Target, NTP pyrophosphohydrolase MazG putative catalytic core domain-containing protein: MKDLIKKIHEQNVKAGWWTDLQTGESLQSTATEPAKRNVPEMLCLVHSEISEAMEGYRKNLMDDKLPHRPMLEVELADAVIRICDMAGGLGLDLEGAIHEKLAFNASRADHKIENRVLENGKKF
Starting nanobody, numbered sequentially along the chain: QVQLQESGGGLVQPGGSLRLSCAASGSILDFKLMGWYRQAPGKQRELVAAILRLGFAIYADSVKGRFTISRDNAKNTVYLQMNSLKPEDTAVYYCTAIDRYTMLKYWGQGTQVTVSS

Folding the sequences together gives this model.
Amino acid sequence: MKDLIKKIHEQNVKAGWWTDLQTGESLQSTATEPAKRNVPEMLCLVHSEISEAMEGYRKNLMDDKLPHRPMLEVELADAVIRICDMAGGLGLDLEGAIHEKLAFNASRADHKIENRVLENGKKF
Amino acid sequence: QVQLQESGGGLVQPGGSLRLSCAASGSILDFKLMGWYRQAPGKQRELVAAILRLGFAIYADSVKGRFTISRDNAKNTVYLQMNSLKPEDTAVYYCTAIDRYTMLKYWGQGTQVTVSS
Repeated sequence: MKDLIKKIHEQNVKAGWWTDLQTGESLQSTATEPAKRNVPEMLCLVHSEISEAMEGYRKNLMDDKLPHRPMLEVELADAVIRICDMAGGLGLDLEGAIHEKLAFNASRADHKIENRVLENGKKF
Repeated sequence: QVQLQESGGGLVQPGGSLRLSCAASGSILDFKLMGWYRQAPGKQRELVAAILRLGFAIYADSVKGRFTISRDNAKNTVYLQMNSLKPEDTAVYYCTAIDRYTMLKYWGQGTQVTVSS
């Protein structure tokens, strides 16, 4: 996963998404400064891809640009691309956080099947 | 080129209400996101609320439960209903839109909201 995050972020940097187009300054985080992009807006754009995925699912649509793939699949991929790019530009250890959370979830009582059958378990 | 026109700002007492409008020169269904930012003197511009193309609304924690974003697709207008206004809500409010195809971001000229006795 770290290689995919790096590839995605480097492509977006090369495309100019992390450069101030007037000054040429980098918008990425550094060891001493936070990233200079609007993070709440970037999060809203991730939400937008999930919203598009829901439409694709409800209407059983194929993707306009990749017509051999379901729209659901492509919009989920777009959300992942935005999340990975954000992790790169903000200096987040996304893969490390995923591994730690999976380990935590595996031990939780509300994720075990026997506890979900007993009513008080977590449900989607 | 898309033009966004805000209206509805003004002076209001604490606890009062205002409704902001943002009329777009074209179809608002062409935007991936429309929203409202605000900027108080000496502060950074901050996202207040956003509405996605399919109608899902997102709010900053500071306004959740008090502000409601909505839209009228036939009028190509997005609204921000602001209830229970506080002095800290005083700012210039800007409408914004992001084109779903080009990802270009557009801004309105801003409308002043002042919450004071």
The structures and effects described here were computed with a structure prediction model, not measured, and may not reflect real binding.

Round 1 combined four edits, K32R + L52G + L54F + F56L, with the starting design as the reference. Lys32, in CDR1, lay against the target's Ser48 and formed a salt bridge with its Glu49, though near the like-charged Arg82. In CDR2, Leu52 packed on the target's His47 and Ser48, Leu54 packed on Ser51 and Glu55, and Phe56 only grazed His47. As a variant of the reference, the combination was predicted to be a much weaker binder, and the reference stood. The model placed none of the new side chains with confidence. Glycine at 52 removed a nonpolar side chain from the helix surface, which may have contributed, but the four edits cannot be separated.

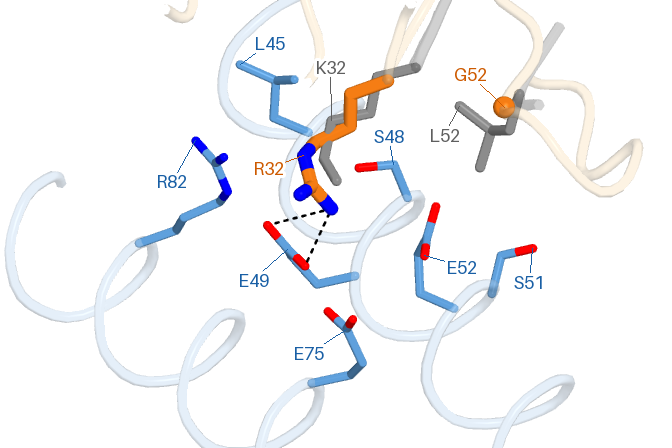
K32R + L52G, with the old side chains in gray, the new ones in orange and target residues including Ser48, Glu49 and Arg82 in blue. Throughout, dashed lines are the polar contacts of just the one model drawn; the text follows the consensus of the predictions, so the two can differ.

Round 2 made one edit, K32L. It replaced the same CDR1 lysine, with its packing on the target's Ser48 and its salt bridge to Glu49. In the model, K32L appeared detrimental to binding, and it was not kept. No reliable placement of Leu32 came out of the prediction. The likely reason is that, in this version of the binder, leucine could not replace the charge pairing with Glu49.

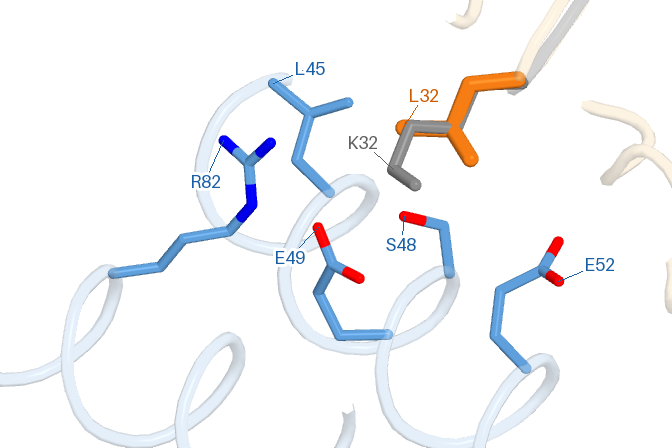
K32L, shown with the target's Ser48, Glu49, Glu52 and Arg82.

Round 3 joined L33A + R53L + I98V + M103F. Leu33, in CDR1, packed on the target's Cys44. Arg53, in CDR2, formed salt bridges with Glu52 and Glu55. In CDR3, Ile98 lay against Glu41 and Leu45, while Met103 packed on Leu45. Applied to this binder, the set yielded a much looser predicted binder, so the reference was unchanged. The new contacts could not be read with any certainty. Losing the arginine's charge beside two glutamates is a plausible cause, but this round did not isolate it from the other three changes.

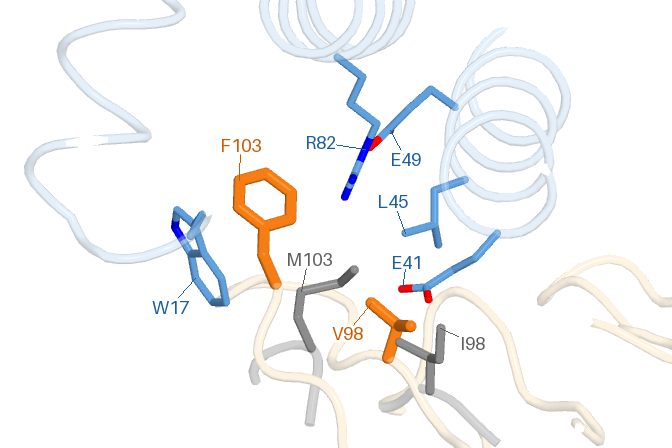
M103F + I98V, shown with the target's Trp17, Glu41 and Leu45.

Round 4 carried R53L alone, removing the CDR2 arginine that bridged to the target's Glu52 and Glu55. Given this edit, the binder was expected to bind the target much worse, and Arg53 was retained. Leu53 had no trustworthy position in the model. Leucine is uncharged and cannot form a salt bridge, so the two acidic side chains were probably left without their partner.

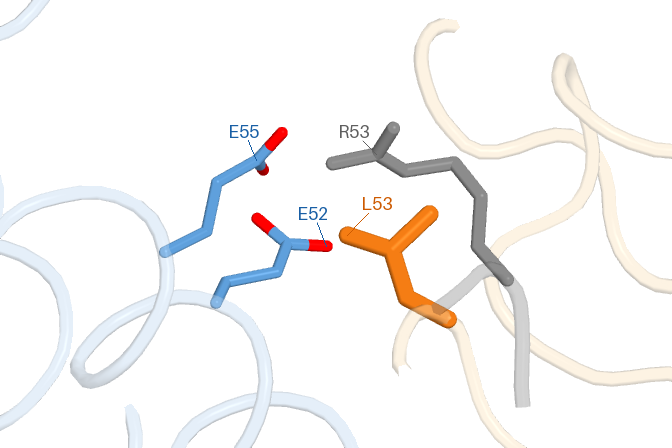
R53L, shown with the target's Glu52 and Glu55.

Round 5 made the edit A57S in CDR2. Ala57 had no steady contact with the target. As a variant of the reference, A57S was predicted to be about as effective a binder, and the reference stayed as it was. Ser57 had no steady target contact either. The small change in size and polarity probably mattered little because the side chain did not take part in the interface.

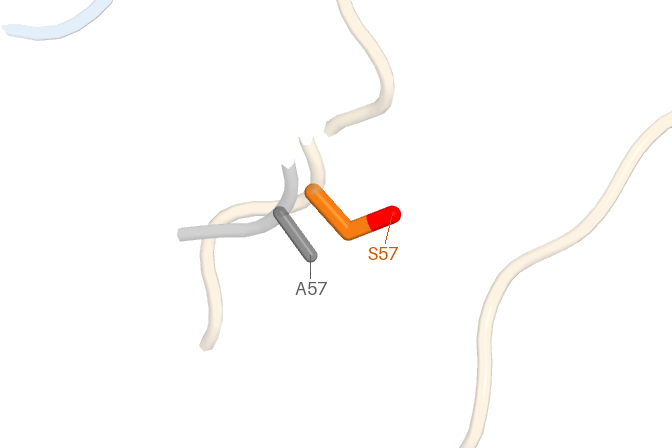
A57S, with no target residue close enough to be drawn.

Round 6 combined L33W + L52I + R53E + L54R. The side chains replaced were Leu33 on the target's Cys44, Leu52 on His47 and Ser48, Arg53 in its salt bridges with Glu52 and Glu55, and Leu54 on Ser51 and Glu55. Together these edits appeared strongly detrimental to predicted binding, and none was carried forward. The model gave no dependable contacts for the replacements. Glutamate at 53 would put a negative charge near two target glutamates, a likely source of repulsion, although the round did not show how much each edit contributed.

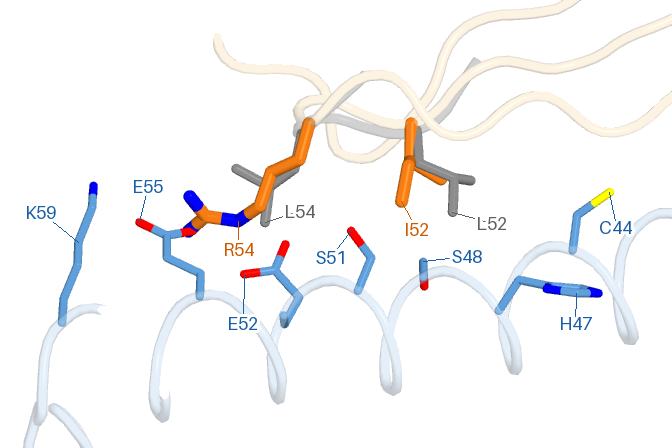
L54R + L52I, with the variant laid onto the earlier design's pose, near the target's His47, Ser48, Ser51 and Glu55.

Round 7 brought together K32R + L33I + R53H + R100S. Lys32 bridged to the target's Glu49, Leu33 packed on Cys44, Arg53 bridged to Glu52 and Glu55, and Arg100, in CDR3, made only slight contact with Glu52. Applied to this binder, the four edits yielded a far looser binder by prediction, and the reference remained in place. Where the new side chains would sit was left uncertain. Two of the edits removed arginines near acidic residues, so weaker charge pairing is a reasonable suspicion, though not an isolated cause.

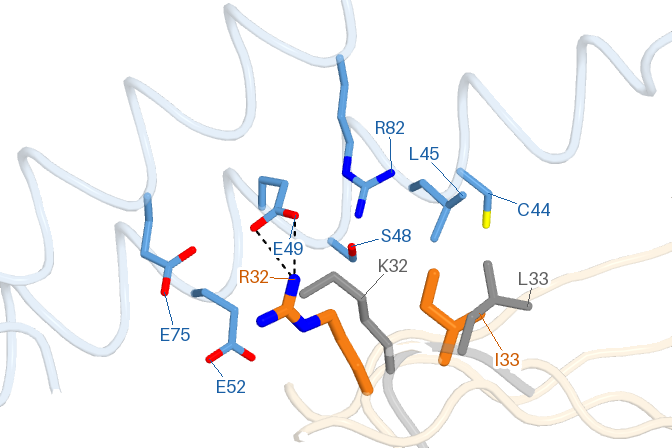
K32R + L33I, shown with the target's Cys44, Ser48, Glu49 and Arg82.

Round 8 made the edit K32H, again replacing the lysine that packed on the target's Ser48 and bridged to Glu49. Given K32H, the binder was expected to bind the target much worse, so Lys32 was kept. His32 could not be placed with confidence. Histidine is often uncharged near neutral pH, and it probably made a poorer partner for Glu49 than lysine did.

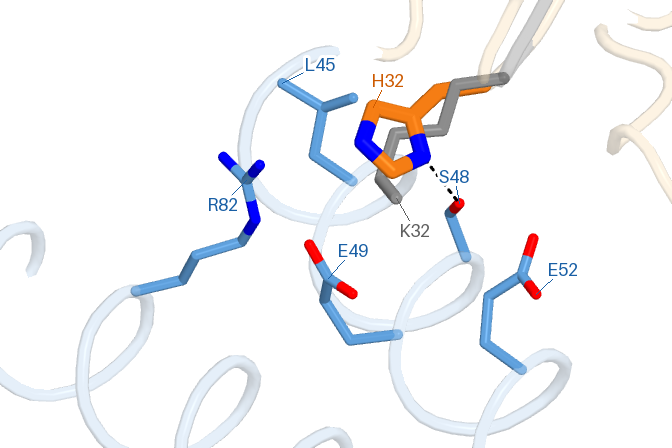
K32H, shown with the target's Ser48, Glu49, Glu52 and Arg82.

Round 9 made the edit Y101D in CDR3, where Tyr101 had no steady contact with the target. As a variant of the reference, Y101D was predicted to be an equally effective binder, and the tyrosine was kept. Asp101 did form a new salt bridge with the target's Lys65, in a loop. The gain from pairing these opposite charges may have been offset by the cost of taking them out of water.

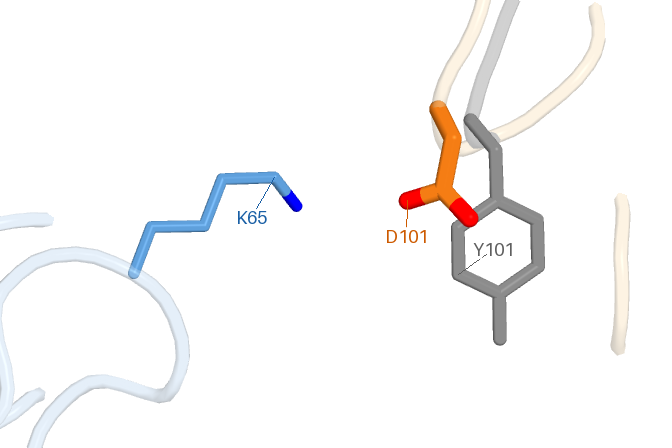
Y101D, shown with the target's Lys65.

Round 10 made the edit R53H on its own. Arg53 held salt bridges with the target's Glu52 and Glu55. R53H appeared highly detrimental to binding in the model, and the reference kept its arginine. The prediction did not settle on contacts for His53. Histidine carries a positive charge less dependably than arginine, which would be expected to weaken its pairing with the two glutamates.

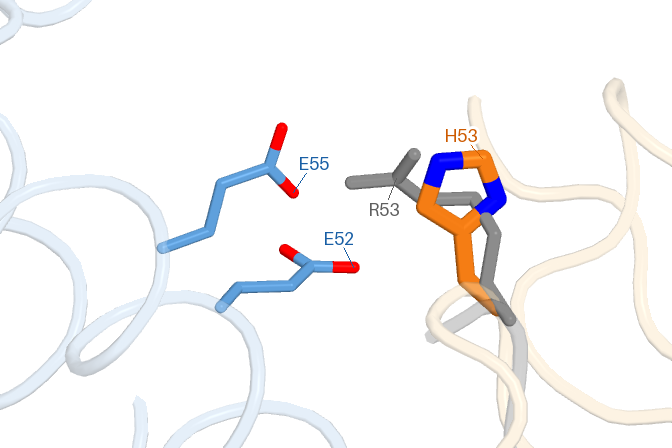
R53H, shown with the target's Glu52 and Glu55.

Round 11 made the edit K32S, at the CDR1 position that packed on the target's Ser48 and bridged to Glu49. Applied to this binder, K32S yielded a looser predicted binder, and it was set aside. Ser32 had no clear modelled contacts. Serine is short and uncharged, so it probably gave up both the reach and the charge that linked lysine to Glu49.

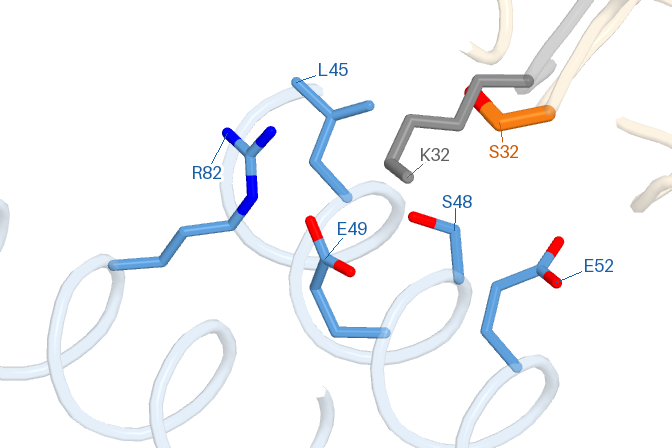
K32S, shown with the target's Ser48, Glu49, Glu52 and Arg82.

Round 12 made the edit M103R in CDR3, where Met103 packed on the target's Leu45. Given M103R, the binder was expected to bind the target about as well as before, and the methionine stayed. Arg103 moved its packing to the target's Trp17 but came close to the like-charged Arg82. Contact with the tryptophan and repulsion from the arginine may have roughly cancelled.

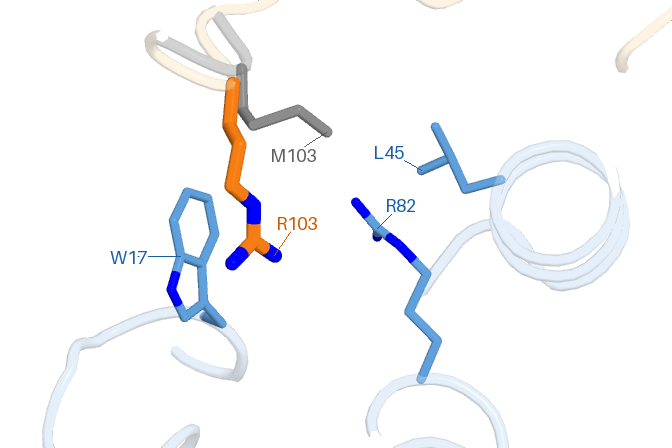
M103R, shown with the target's Trp17, Leu45 and Arg82.

Round 13 made the edit L52I in CDR2, where Leu52 packed on the target's His47 and Ser48. As a variant of the reference, L52I was predicted to be a stronger binder, and it became the new reference. Ile52 kept Ser48 and touched Cys44 in place of His47. Elsewhere, Lys32 gained a salt bridge with Glu52 but lost its packing on Ser48, Phe56 packed on His47, and Ile58 exchanged His47 for Pro40. Tyr37, in the framework, lost its packing on Asn38. Isoleucine is as nonpolar as leucine but differently branched, so the benefit probably came from a better fit rather than from added greasiness.

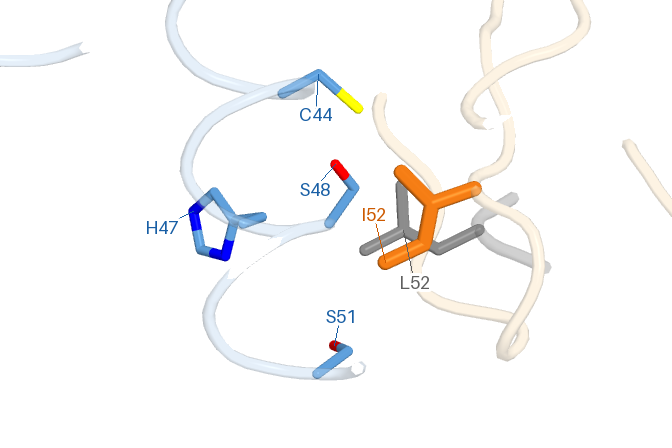
L52I, shown with the target's Cys44, His47, Ser48 and Ser51.

Round 14, built on the Ile52 reference, combined K32Q + L33Y + L54M + F56M. Lys32 now packed on the target's Leu45 and Glu49 and bridged to Glu49 and Glu52. Leu33 packed on Cys44 and Leu45, Leu54 on Ser51 and Glu55, and Phe56 on His47. The combination appeared severely detrimental to predicted binding, and the reference was unchanged. None of the four replacements settled into a credible position. Glutamine lacks lysine's charge and tyrosine adds a polar group beside nonpolar residues; either could have hurt, but the edits were not tested apart.

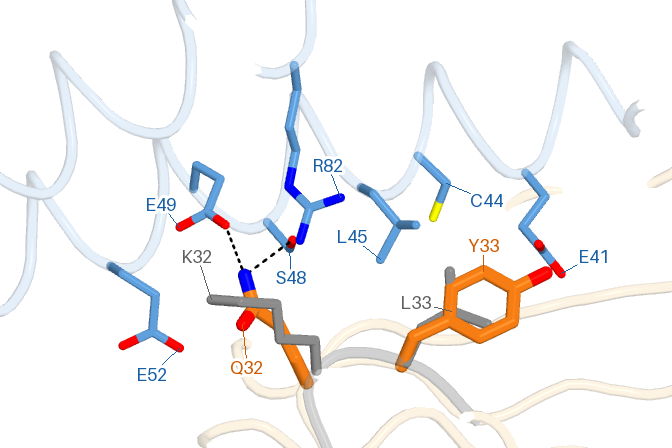
K32Q + L33Y, shown with the target's Cys44, Leu45, Glu49 and Glu52.

Round 15 joined K32P + I58V + I98K + M103I. Lys32 bridged to the target's Glu49 and Glu52, Ile58 packed on Pro40 and Cys44, Ile98 on Glu41 and Leu45, and Met103 on Trp17, Leu45 and Arg82. Applied to this binder, the set yielded a looser predicted binder, and the reference held. The replacements' contacts remained unresolved. Proline removed the charge at 32, and I98K put a charged group against Leu45. Both are plausible costs, with no way to divide the blame.

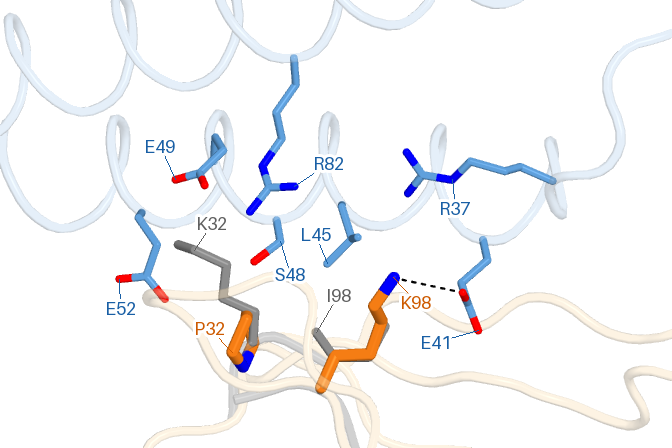
K32P + I98K, shown with the target's Glu41, Leu45, Glu49 and Glu52.

Round 16 made the edit M103G in CDR3, where Met103 packed on the target's Trp17, Leu45 and Arg82. Given M103G, the binder was expected to bind the target better, and Gly103 joined Ile52 in the new reference. Glycine, with no side chain beyond a hydrogen, made only fleeting contact with Trp17. The lost packing does not explain a gain. One possibility is that the bulk at this position had been a poor fit.

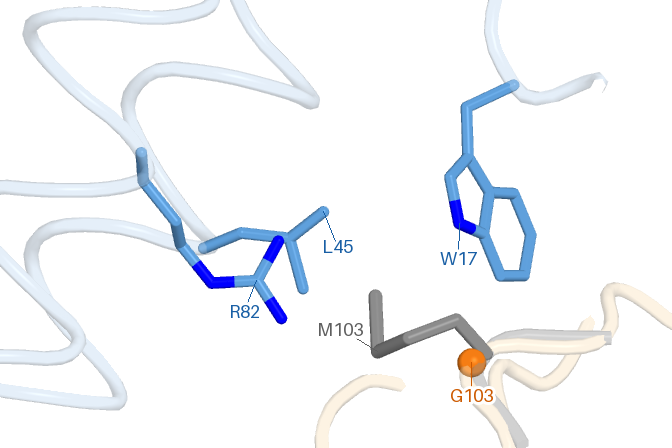
M103G, shown with the target's Trp17, Leu45 and Arg82.

Round 17 made the edit F56D in CDR2, where Phe56 packed on the target's His47. As a variant of the reference, F56D was predicted to be a weaker binder, and the phenylalanine stayed. Asp56 still packed on His47 and added a hydrogen bond to it. The contacts therefore do not account for the loss, though the smaller, polar side chain gave up aromatic surface.

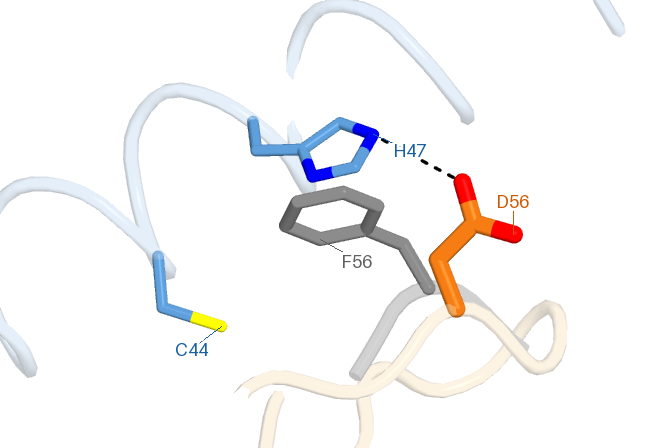
F56D, shown with the target's Cys44 and His47.

Round 18 combined D30E + K32L + F56D + I58W. Asp30, in CDR1, had no steady target contact. Lys32 packed on the target's Leu45, Ser48 and Glu49 and bridged to Glu49, near Arg82. Phe56 packed on His47, and Ile58 on Pro40 and Cys44. Together the edits appeared beneficial to binding in the model, and all four entered the reference. Leu32 packed on Leu45, Ser48, Glu49 and Glu52, and its backbone hydrogen-bonded to Ser48. Asp56 packed on and hydrogen-bonded to His47, Trp58 stayed on Pro40 and Cys44, and Glu30 remained without steady contact. Elsewhere, Ile52 regained His47, Tyr101 packed on Lys65 and Lys105 packed on Glu41, while Arg53 lost its bridge to Glu55. The larger aromatic surface of Trp58 may have helped, but the gain belongs to the combination.

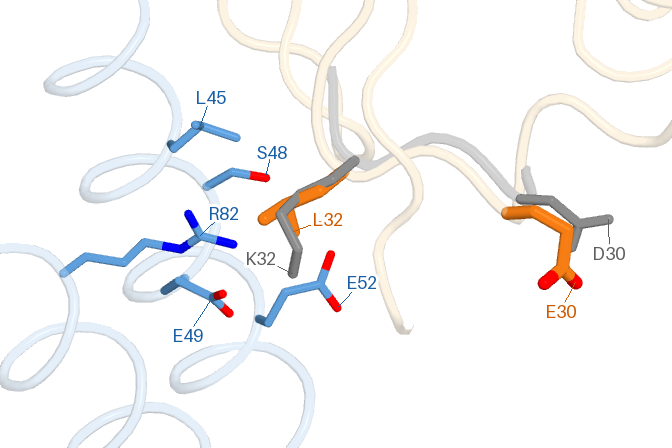
K32L + D30E, shown with the target's Leu45, Ser48, Glu49 and Glu52.

The reference after round 18 was the best design overall, predicted to bind far better than the starting nanobody. It carried D30E + K32L + L52I + F56D + I58W + M103G, and its modelled interface was confident.

Final nanobody: QVQLQESGGGLVQPGGSLRLSCAASGSILEFLLMGWYRQAPGKQRELVAAIIRLGDAWYADSVKGRFTISRDNAKNTVYLQMNSLKPEDTAVYYCTAIDRYTGLKYWGQGTQVTVSS

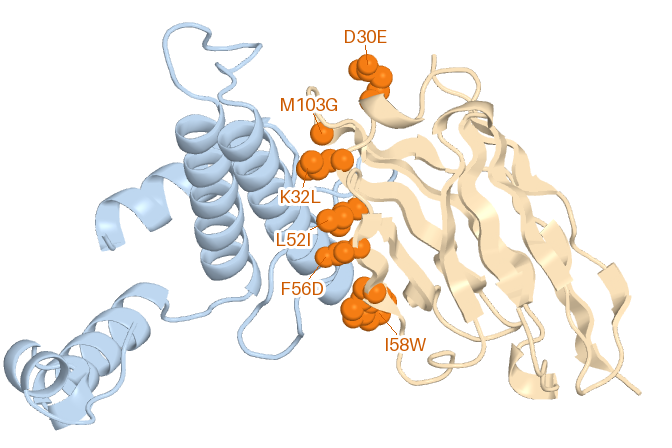
The whole final complex, with the target in pale blue, the binder in pale orange and the side chains that differ from the start as orange spheres.

The predictions favored a binder that set nonpolar side chains against the target's helical surface and placed positive charge beside its glutamates. The clearest requirement was arginine at 53: leucine and histidine each carried a large predicted cost when tested alone, and glutamate appeared only in a failed combination. In the final model Arg53 bridged to the target's Glu52, as did Arg100, while Lys105 bridged to Glu41.

At 52, a nonpolar side chain suited the surface around the target's His47 and Ser48, with isoleucine favored over leucine. Leu33, Leu54 and Ile98 supplied further nonpolar contact with Cys44, Leu45 and the Ser51 to Glu55 stretch. Every replacement at those three positions came within a losing group, so keeping them is prudent rather than proven. Trp58 worked against Pro40 and Cys44, but only as part of a successful combination.

Two positions depended on context. At 32, lysine was favored over leucine, histidine and serine in the starting design, yet leucine was part of the best one. At 56, aspartate was unfavorable alone but acceptable alongside the other edits of round 18. Neither should be copied into another background without retesting.

Position 103 needed no large side chain: glycine was favored over methionine, and arginine brought no predicted gain. Position 57 tolerated a small polar change, and a new salt bridge from position 101 to the target's Lys65 added nothing noticeable. The main things to avoid, as the predictions have it, were losing the positive charge at 53, placing negative charge there, and assuming that an extra contact will raise the predicted affinity.